The target was a transcriptional regulator of the HxlR family from Bacteroidota, shown here as a sequence that may be one domain of the full protein.

Target sequence: MKTNEYDTYSCPVGKTIGLISGRWKPIILYLIQHDINRFGLLQKRMPKISRKVLTEQLRDLENQGLIDREVRVSSYPQEVFYSLTEKGSSLRMLIDQIFNWGTVNILDEPSRKMAVDLLIDHH

Starting binder sequence: GLSEEQLKELKEKGEKVYEKINKLENPSDTALDVMNFFLIGIEDALEDGEDAFDNTTKEEIKKYKEYFLKKYEDNEEIKKEVIKFFDLLLKYHQ

Predicted structure:
């Protein structure tokens, strides 16, 4: 009888990391919580992600119950907006702590200044 | 509704417009939003037969075409693809 193999897969830490894992999902959540919340704004901040991958990541986050998608048809041009759900909003402090930890422990000083540019509107 | 072949044709042309805009040095977030709005509608129709136009009227589609033509008036490659996509969209709108 195998012992504890299921405990690893049931661990809340592992489950939580699995929910938001990958190159793009944590970045997308971070941007949305800072009101960078339209598809074009996200694409502009993540120029290397393809439209297809960005669409798939957003649909995954929506299916996971972390973000909502709204189509605003009354405006010109018609716009698709993303917002955090209650569940997604509860991750805000965790995502902020990941950002802070990475800033202090991983990035050198030039890279820290560039990370702030993620939030700046580059019109 | 539109056939699968018609929807795939629209998707291919719309994706080409999106990609050419997104490769610009400073791409317009609004232009990317609008193209993605149309592409999502087309993709949703391919997946589950929903309305590809998402209640967008023919008049609204014409306004979007003019928006892109004016915005990219100095870029013949993008204008050409914009015309192909929006003319096909208008043809299929009925």
């Amino acid at each position: 009888m195998k012992t504890n193999e299921y405990d690893t897969y049931s661990c809340p830490v592992g489950k939580t990391i699995g929910l938001i894992s990958g190159r793009w999902k944590p970045i997308i959540l971070y941007l949305i919580q800072h009101d960078i919340n339209r598809f074009g704004l996200l694409q502009k901040r993540m120029p290397k992600i393809s439209r297809k991958v960005l669409t798939e990541q957003l649909r995954d986050l929506e299916n996971q119950g972390l973000i909502d998608r709204e189509v605003r048809v009354s405006s010109y041009p018609q716009e698709v907006f993303y917002s955090l759900t209650e569940k997604g909003s509860s991750l805000r402090m965790l995502i902020d702590q990941i950002f802070n930890w990475g800033t202090v422990n991983i990035l050198d000083e030039p890279s820290r200044k560039m990370a702030v540019d993620l939030l700046i509107d580059h019109h | 509704g539109l056939s699968e072949e018609q929807l795939k044709e629209l998707k291919e042309k719309g994706e080409k417009v999106y990609e050419k805009i997104n490769k610009l040095e400073n791409p317009s977030d609004t232009a990317l939003d609008v193209m993605n709005f149309f592409l999502i509608g087309i993709e949703d129709a391919l997946e589950d037969g929903e309305d590809a136009f998402d209640n967008t009227t023919k008049e609204e589609i014409k306004k979007y075409k003019e928006y892109f033509l004016k915005k990219y008036e100095d870029n013949e490659e993008i204008k050409k693809e914009v015309i192909k996509f929006f003319d096909l969209l208008l043809k299929y709108h009925q």

The structures described below, and every reported effect on binding, came from computation and not from experiment.

The first mutant carried the swap Asp29Phe, in the second helix of the binder. In the starting design, which served as the first template, Asp29 formed a salt bridge with target Arg38 and packed against target Gly40 and Leu41. Compared with the template, the mutant was predicted to be weaker. Phe29 still covered Gly40 and Leu41 and also reached Lys44, but the salt bridge was gone, as was a hydrogen bond from the binder's Tyr64 to the backbone of target Gln78. The likely reason is that added hydrophobic contact did not repay the loss of a negative charge beside Arg38. The template was unchanged.

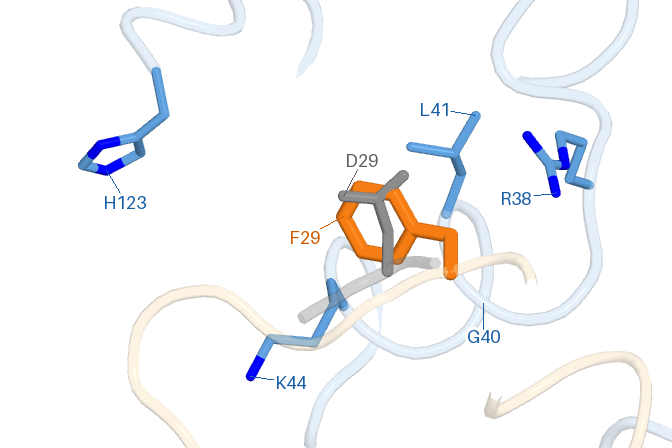
Close-up of Asp29Phe, with the old side chain in gray, the new one in orange and target residues, including Arg38, Gly40, Leu41 and Lys44, in blue. The close-ups each come from a single predicted structure, whose polar contacts are dashed; the description keeps to bonds found in a majority of the models.

The next mutant carried Asn36Thr, also in the second helix. Asn36 had packed against target Phe39 and hydrogen-bonded to target Arg51. The swap was predicted to leave the binder far less sticky toward the target. The modelling gave no trustworthy placement for Thr36, so its contacts cannot be described. Threonine is polar but lacks the amide group of asparagine, and may therefore have been a poorer partner for Arg51. Asn36 was retained.

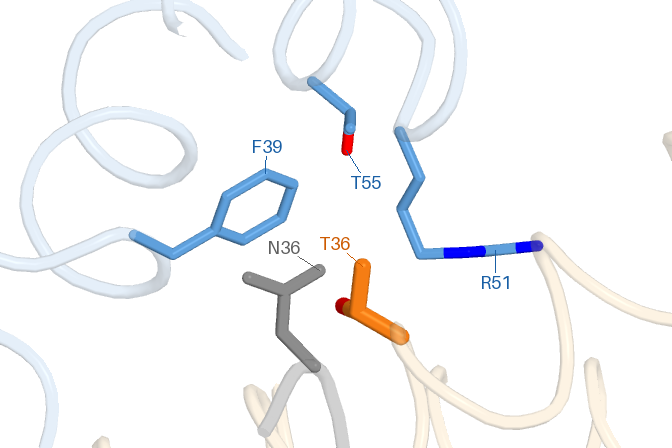
Close-up of Asn36Thr, with target residues Phe39, Arg51 and Thr55.

Tyr18Trp altered the first helix. Tyr18 lay against target Phe39, Gln43 and Arg51, and made a hydrogen bond to Gln43. Versus the template, this mutant was probably the weaker binder, according to the prediction. Trp18 packed against the same three target residues but without the hydrogen bond. Elsewhere, the binder lost the packing of Asn22 on Gln43, the salt bridge from Glu47 to target Arg59, and the hydrogen bond from Tyr64 to the backbone of Gln78. Tryptophan is aromatic but has no hydroxyl group, which plausibly explains part of the deficit. The swap was not carried forward.

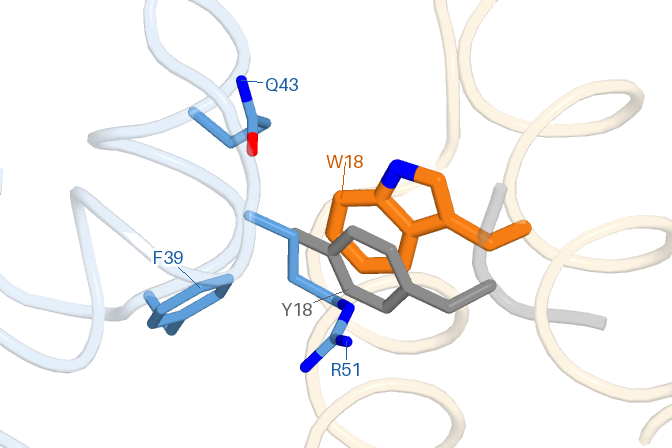
Close-up of Tyr18Trp, with target residues Phe39, Gln43 and Arg51.

One helical turn further along, Asn22Gln lengthened a side chain that had packed against target Gln43. For this binder, the swap was predicted to hinder binding. Gln22 still packed against Gln43, but Tyr18 and Leu32 of the binder no longer did, and the salt bridge between Glu47 and target Arg59 was also missing. The longer side chain may have crowded its neighbors around Gln43, although that would not by itself account for the loss at Arg59. Asn22 stayed in the template.

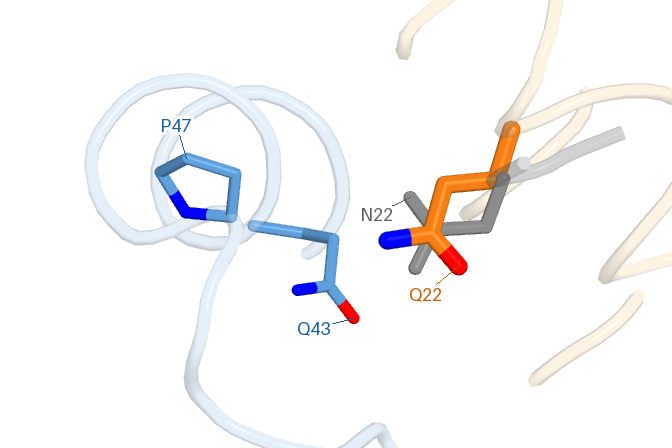
Close-up of Asn22Gln, with target residues Gln43 and Pro47.

Tyr67Asn fell in the third helix, where Tyr67 made only marginal contact with target Tyr76. The predicted effect of the swap on binding was favorable. Asn67 packed against Tyr76 and formed a hydrogen bond with it. A compact, polar side chain probably suited this spot better than a second large aromatic ring, since it could offer the tyrosine a polar partner. Tyr67Asn was carried forward, and the design containing it became the new template.

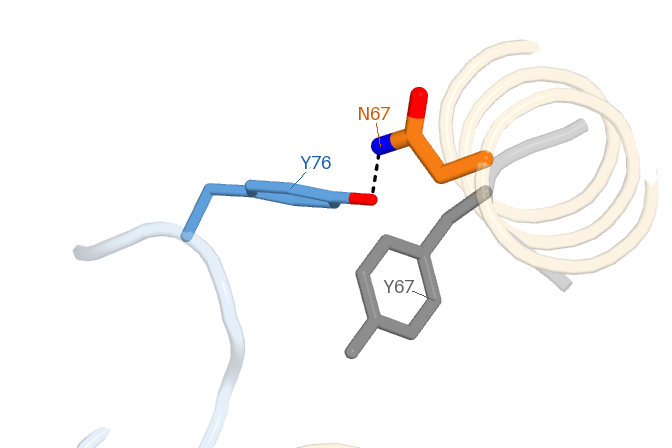
Close-up of Tyr67Asn, with target residue Tyr76.

Asn55Leu was made in the loop before the third helix. Asn55 packed against target Val73, and its backbone hydrogen-bonded to target Gln78. The predicted affinity matched that of the template. Leu55 kept both contacts. Because the hydrogen bond came from the binder's backbone, it did not depend on the identity of the side chain, which may be why exchanging a polar group for a hydrophobic one mattered so little. The template kept Asn55.

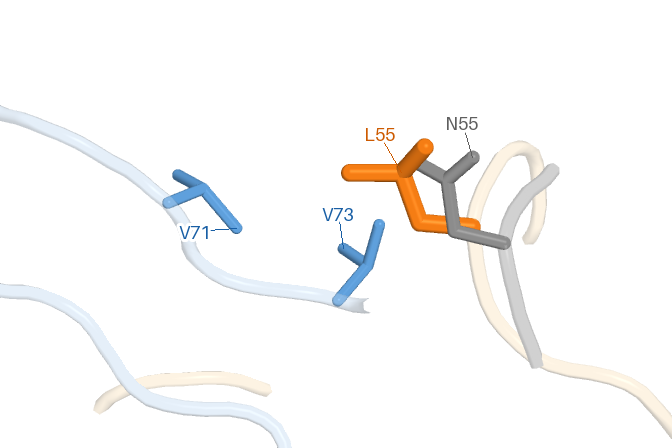
Close-up of Asn55Leu, with target residues Val71 and Val73.

Pro27Val was made in the loop between the first two helices, where Pro27 only grazed target Lys44. Measured against the template, the mutant was predicted to be stronger. The backbone of residue 27 now made a hydrogen bond to Lys44, while the neighboring Asn26 of the binder lost its own hydrogen bond to that lysine. Proline's ring restricts the backbone, so valine may have given the loop the freedom to adopt the new contact. Pro27Val joined Tyr67Asn in the template.

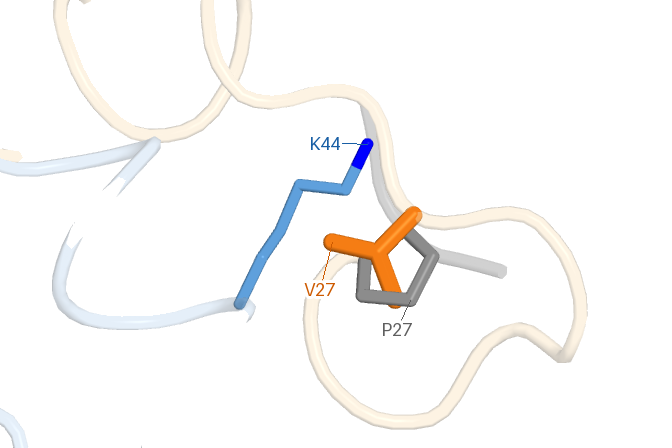
Close-up of Pro27Val, with target residue Lys44.

Leu39Trp replaced a second-helix leucine that packed against target Arg51. The resulting binder was expected to be much less sticky toward the target. No reliable pose was obtained, so the fate of the contact with Arg51 is unknown. Tryptophan is considerably larger than leucine, and the space at this position may not have accommodated it. Leu39 was kept.

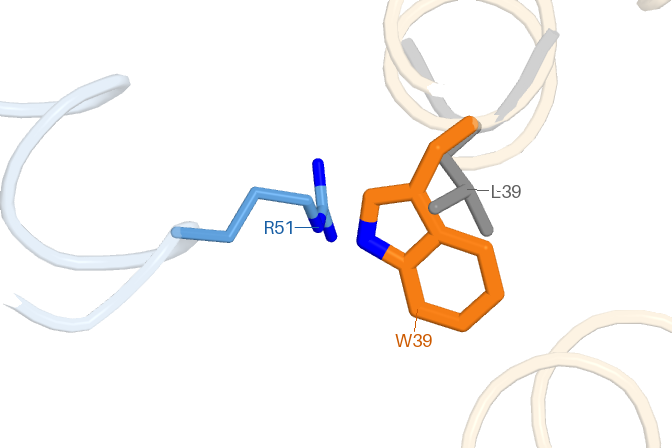
Close-up of Leu39Trp, with the variant laid onto the earlier design's pose and target residue Arg51 shown.

Tyr18Ala returned to the first helix. In the template, Tyr18 still packed against target Phe39, Gln43 and Arg51 and hydrogen-bonded to Gln43. Relative to that template, the mutant was probably a much weaker binder, as modelled. Ala18 retained only a slight contact with Arg51. The binder did gain contacts elsewhere: Phe37 on target Val71, Ile40 on target Val80, and a salt bridge from Glu43 to target Arg59. It lost the packing of Val34 on target Pro77. The gains evidently did not compensate, probably because alanine is too small to replace the aromatic surface and has no polar group for Gln43. Tyr18 remained.

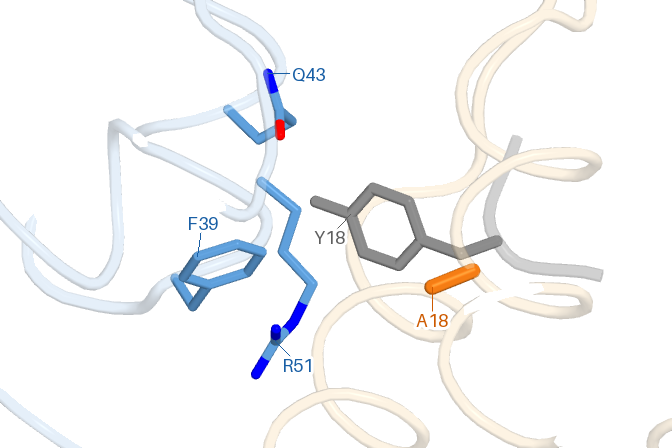
Close-up of Tyr18Ala, with target residues Phe39, Gln43 and Arg51.

Val27Tyr changed the loop residue whose backbone hydrogen-bonded to target Lys44. For this binder, the swap was predicted to hinder binding severely. Tyr27 packed against Lys44 with its side chain, but the backbone hydrogen bond was no longer present. The bulk of the aromatic ring may have shifted the loop away from the arrangement that valine allowed. Val27 therefore stayed in the template.

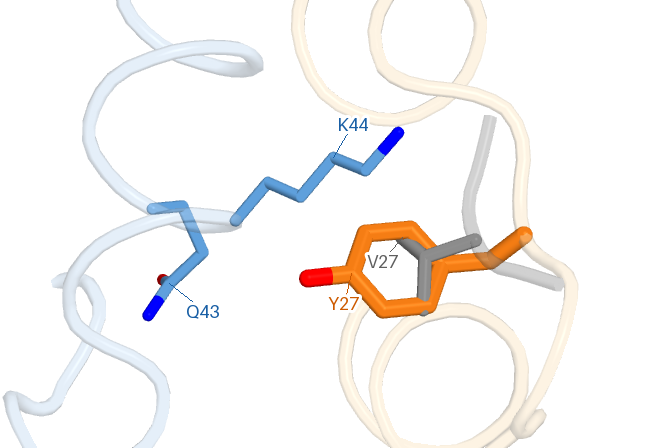
Close-up of Val27Tyr, with target residues Gln43 and Lys44.

Tyr64Met was made in the third helix. Tyr64 packed against target Tyr76 and Pro77, and its side chain hydrogen-bonded to the backbone of target Gln78. The effect of the swap on binding was predicted to be favorable. Met64 kept the packing on Tyr76 and Pro77 but gave up the hydrogen bond. In addition, Phe37 of the binder now packed against Tyr76 and Pro77, and Thr56 hydrogen-bonded to Tyr76, while Lys63 lost its packing on Tyr76. Methionine is flexible and hydrophobic, which may have let this cluster of side chains settle more closely against the target. Tyr64Met was added to the template.

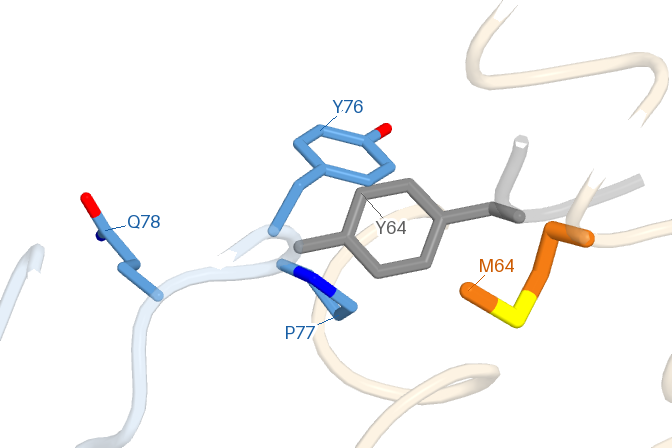
Close-up of Tyr64Met, with target residues Tyr76, Pro77 and Gln78.

Tyr18Asp placed a short, acidic side chain where Tyr18 had packed against target Phe39, Gln43 and Arg51 and hydrogen-bonded to Gln43. Predicted affinity decreased greatly relative to the template. Asp18 scarcely met Arg51 and formed no salt bridge with it. The binder also lost the salt bridge from Glu15 to Arg51, the packing of Asn22 on Gln43, and that of Phe37 on target Tyr76. New contacts from Asn36 and Ile40 to target Thr55 did not make up the difference. A small charged group probably could not supply the aromatic surface that had faced Phe39. The swap was dropped.

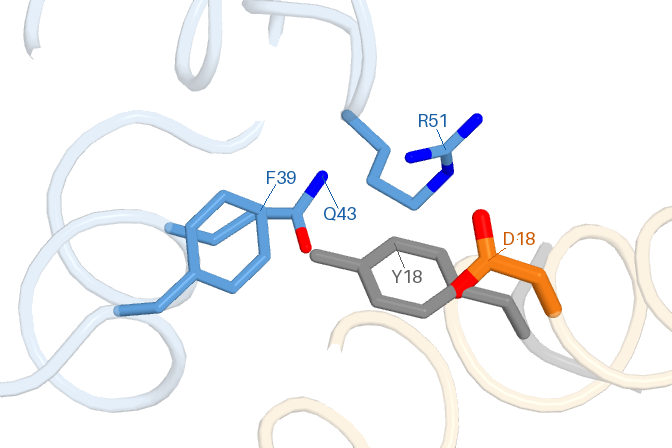
Close-up of Tyr18Asp, with target residues Phe39, Gln43 and Arg51.

Glu60Gly removed a third-helix side chain that packed against target Tyr76. The mutant and the template were predicted to be about equivalent. Gly60 had almost no contact with Tyr76, and Thr56 of the binder lost both its packing and its hydrogen bond there. These losses would suggest a weaker binder, so the contacts do not explain the result. The template kept Glu60.

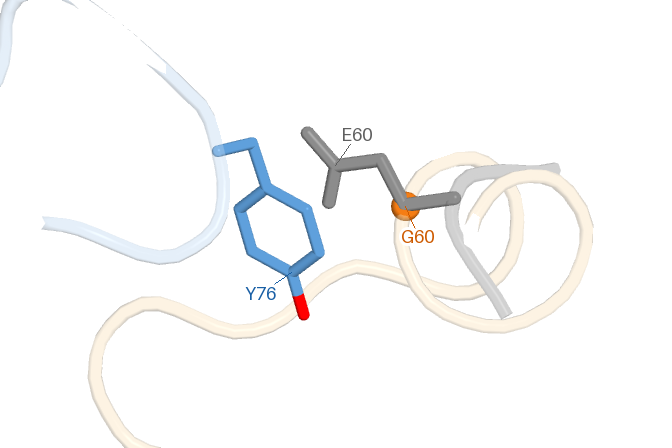
Close-up of Glu60Gly, with target residue Tyr76.

Glu43Trp replaced a second-helix glutamate that formed a salt bridge with target Arg51. The swap was predicted to make the binder far less sticky toward the target. The model offered no dependable position for Trp43. Tryptophan carries no charge and so could not have replaced the salt bridge, which is the most likely source of the loss. Glu43 was retained.

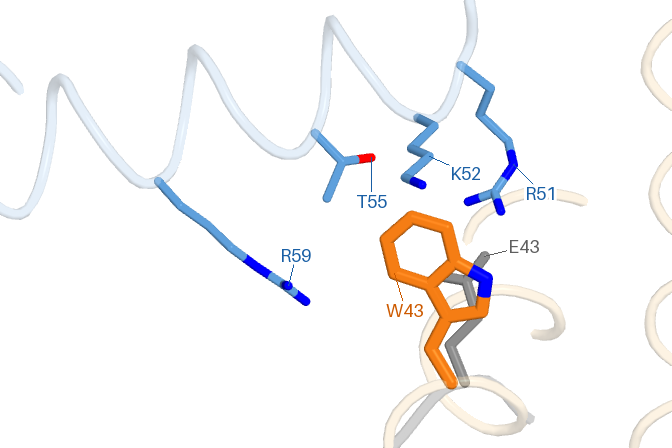
Close-up of Glu43Trp, with the variant laid onto the earlier design's pose and target residues Arg51, Lys52, Thr55 and Arg59 shown.

Asp29Tyr revisited the aspartate that bridged to target Arg38 and packed against target Gly40 and Leu41. Versus the template, this mutant was probably much the weaker binder, again by prediction. Tyr29 packed against Gly40, Gln43 and Lys44, but the salt bridge was lost. So were the contacts of Leu32 with Gly40 and of Phe37 and Thr56 with target Tyr76. As with phenylalanine, the aromatic ring probably could not stand in for the negative charge beside Arg38. Asp29 stayed.

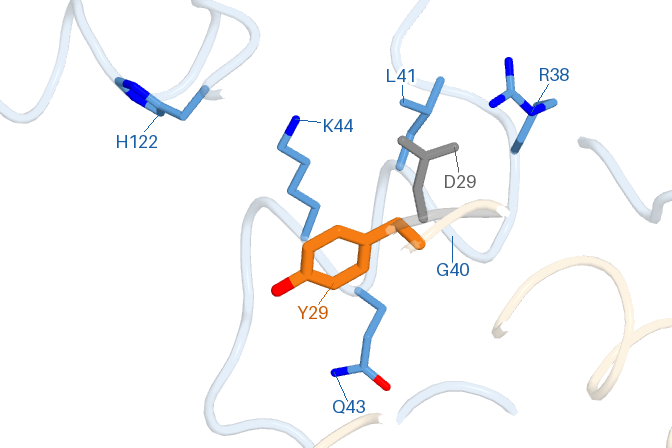
Close-up of Asp29Tyr, with target residues including Arg38, Gly40, Leu41, Gln43 and Lys44.

Glu43Arg reversed the charge of the side chain that formed a salt bridge with target Arg51. For this binder, the swap was predicted to hinder binding strongly. Again, no credible pose emerged. An arginine could not form the salt bridge and would probably have been repelled by the positive charge of Arg51. The template kept Glu43.

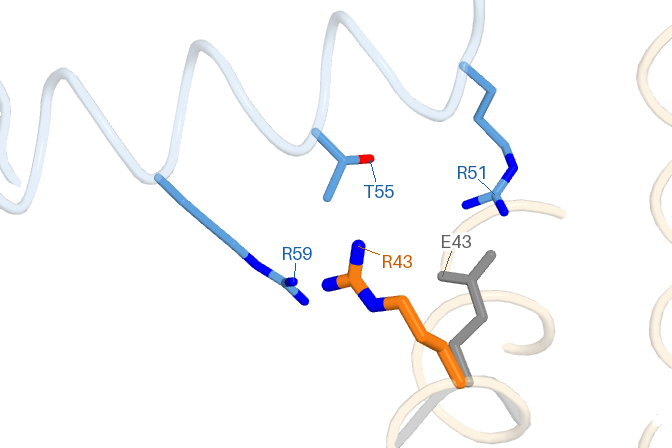
Close-up of Glu43Arg, with the variant laid onto the earlier design's pose and target residues Arg51, Thr55 and Arg59 shown.

The series ended there. The best design carried Tyr67Asn, Pro27Val and Tyr64Met together, and was predicted to bind far more strongly than the starting design.

Final binder sequence: GLSEEQLKELKEKGEKVYEKINKLENVSDTALDVMNFFLIGIEDALEDGEDAFDNTTKEEIKKMKENFLKKYEDNEEIKKEVIKFFDLLLKYHQ

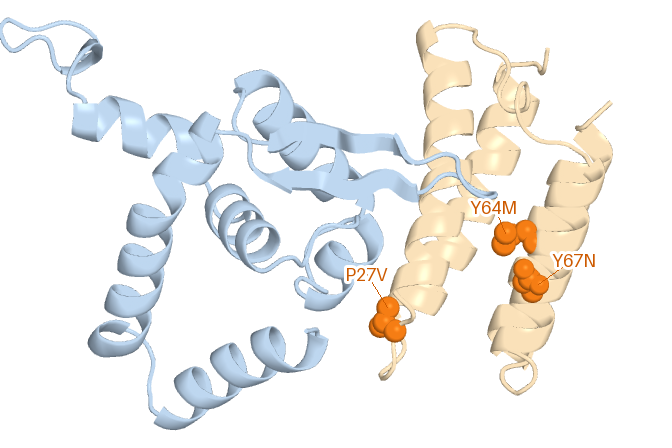
The whole final complex, with the target in pale blue, the binder in pale orange, and the side chains that differ from the starting design as orange spheres.

Taken together, the predictions favored a binder that matched a positively charged and partly polar surface on the target. Acidic side chains were preferred opposite its arginines: Asp29 near Arg38 and Glu43 near Arg51. Aromatic replacements at position 29, and either tryptophan or arginine at position 43, were predicted to be costly. Asp33, Glu15 and Asp44 made similar salt bridges in the final model, but they were never varied.

Position 18 favored tyrosine, which combined an aromatic face for Phe39 and Arg51 with a hydrogen bond to Gln43. Tryptophan kept only the first of these and was predicted to be weaker, while alanine and aspartate kept neither and fared far worse. Nearby, the predictions favored keeping Asn22, Asn36 and Leu39, although each was tested with only one replacement.

Around target Tyr76 and Pro77, a flexible hydrophobic residue at position 64 and a small polar one at position 67 were favored. In the loop facing Lys44, valine at position 27 was preferred to both proline and tyrosine, perhaps because it allowed the backbone hydrogen bond without adding bulk. Positions 55 and 60 appeared tolerant of the single change made at each. What the predictions most consistently advised against was giving up an acidic partner of an arginine, or the tyrosine at position 18, in exchange for extra contact elsewhere.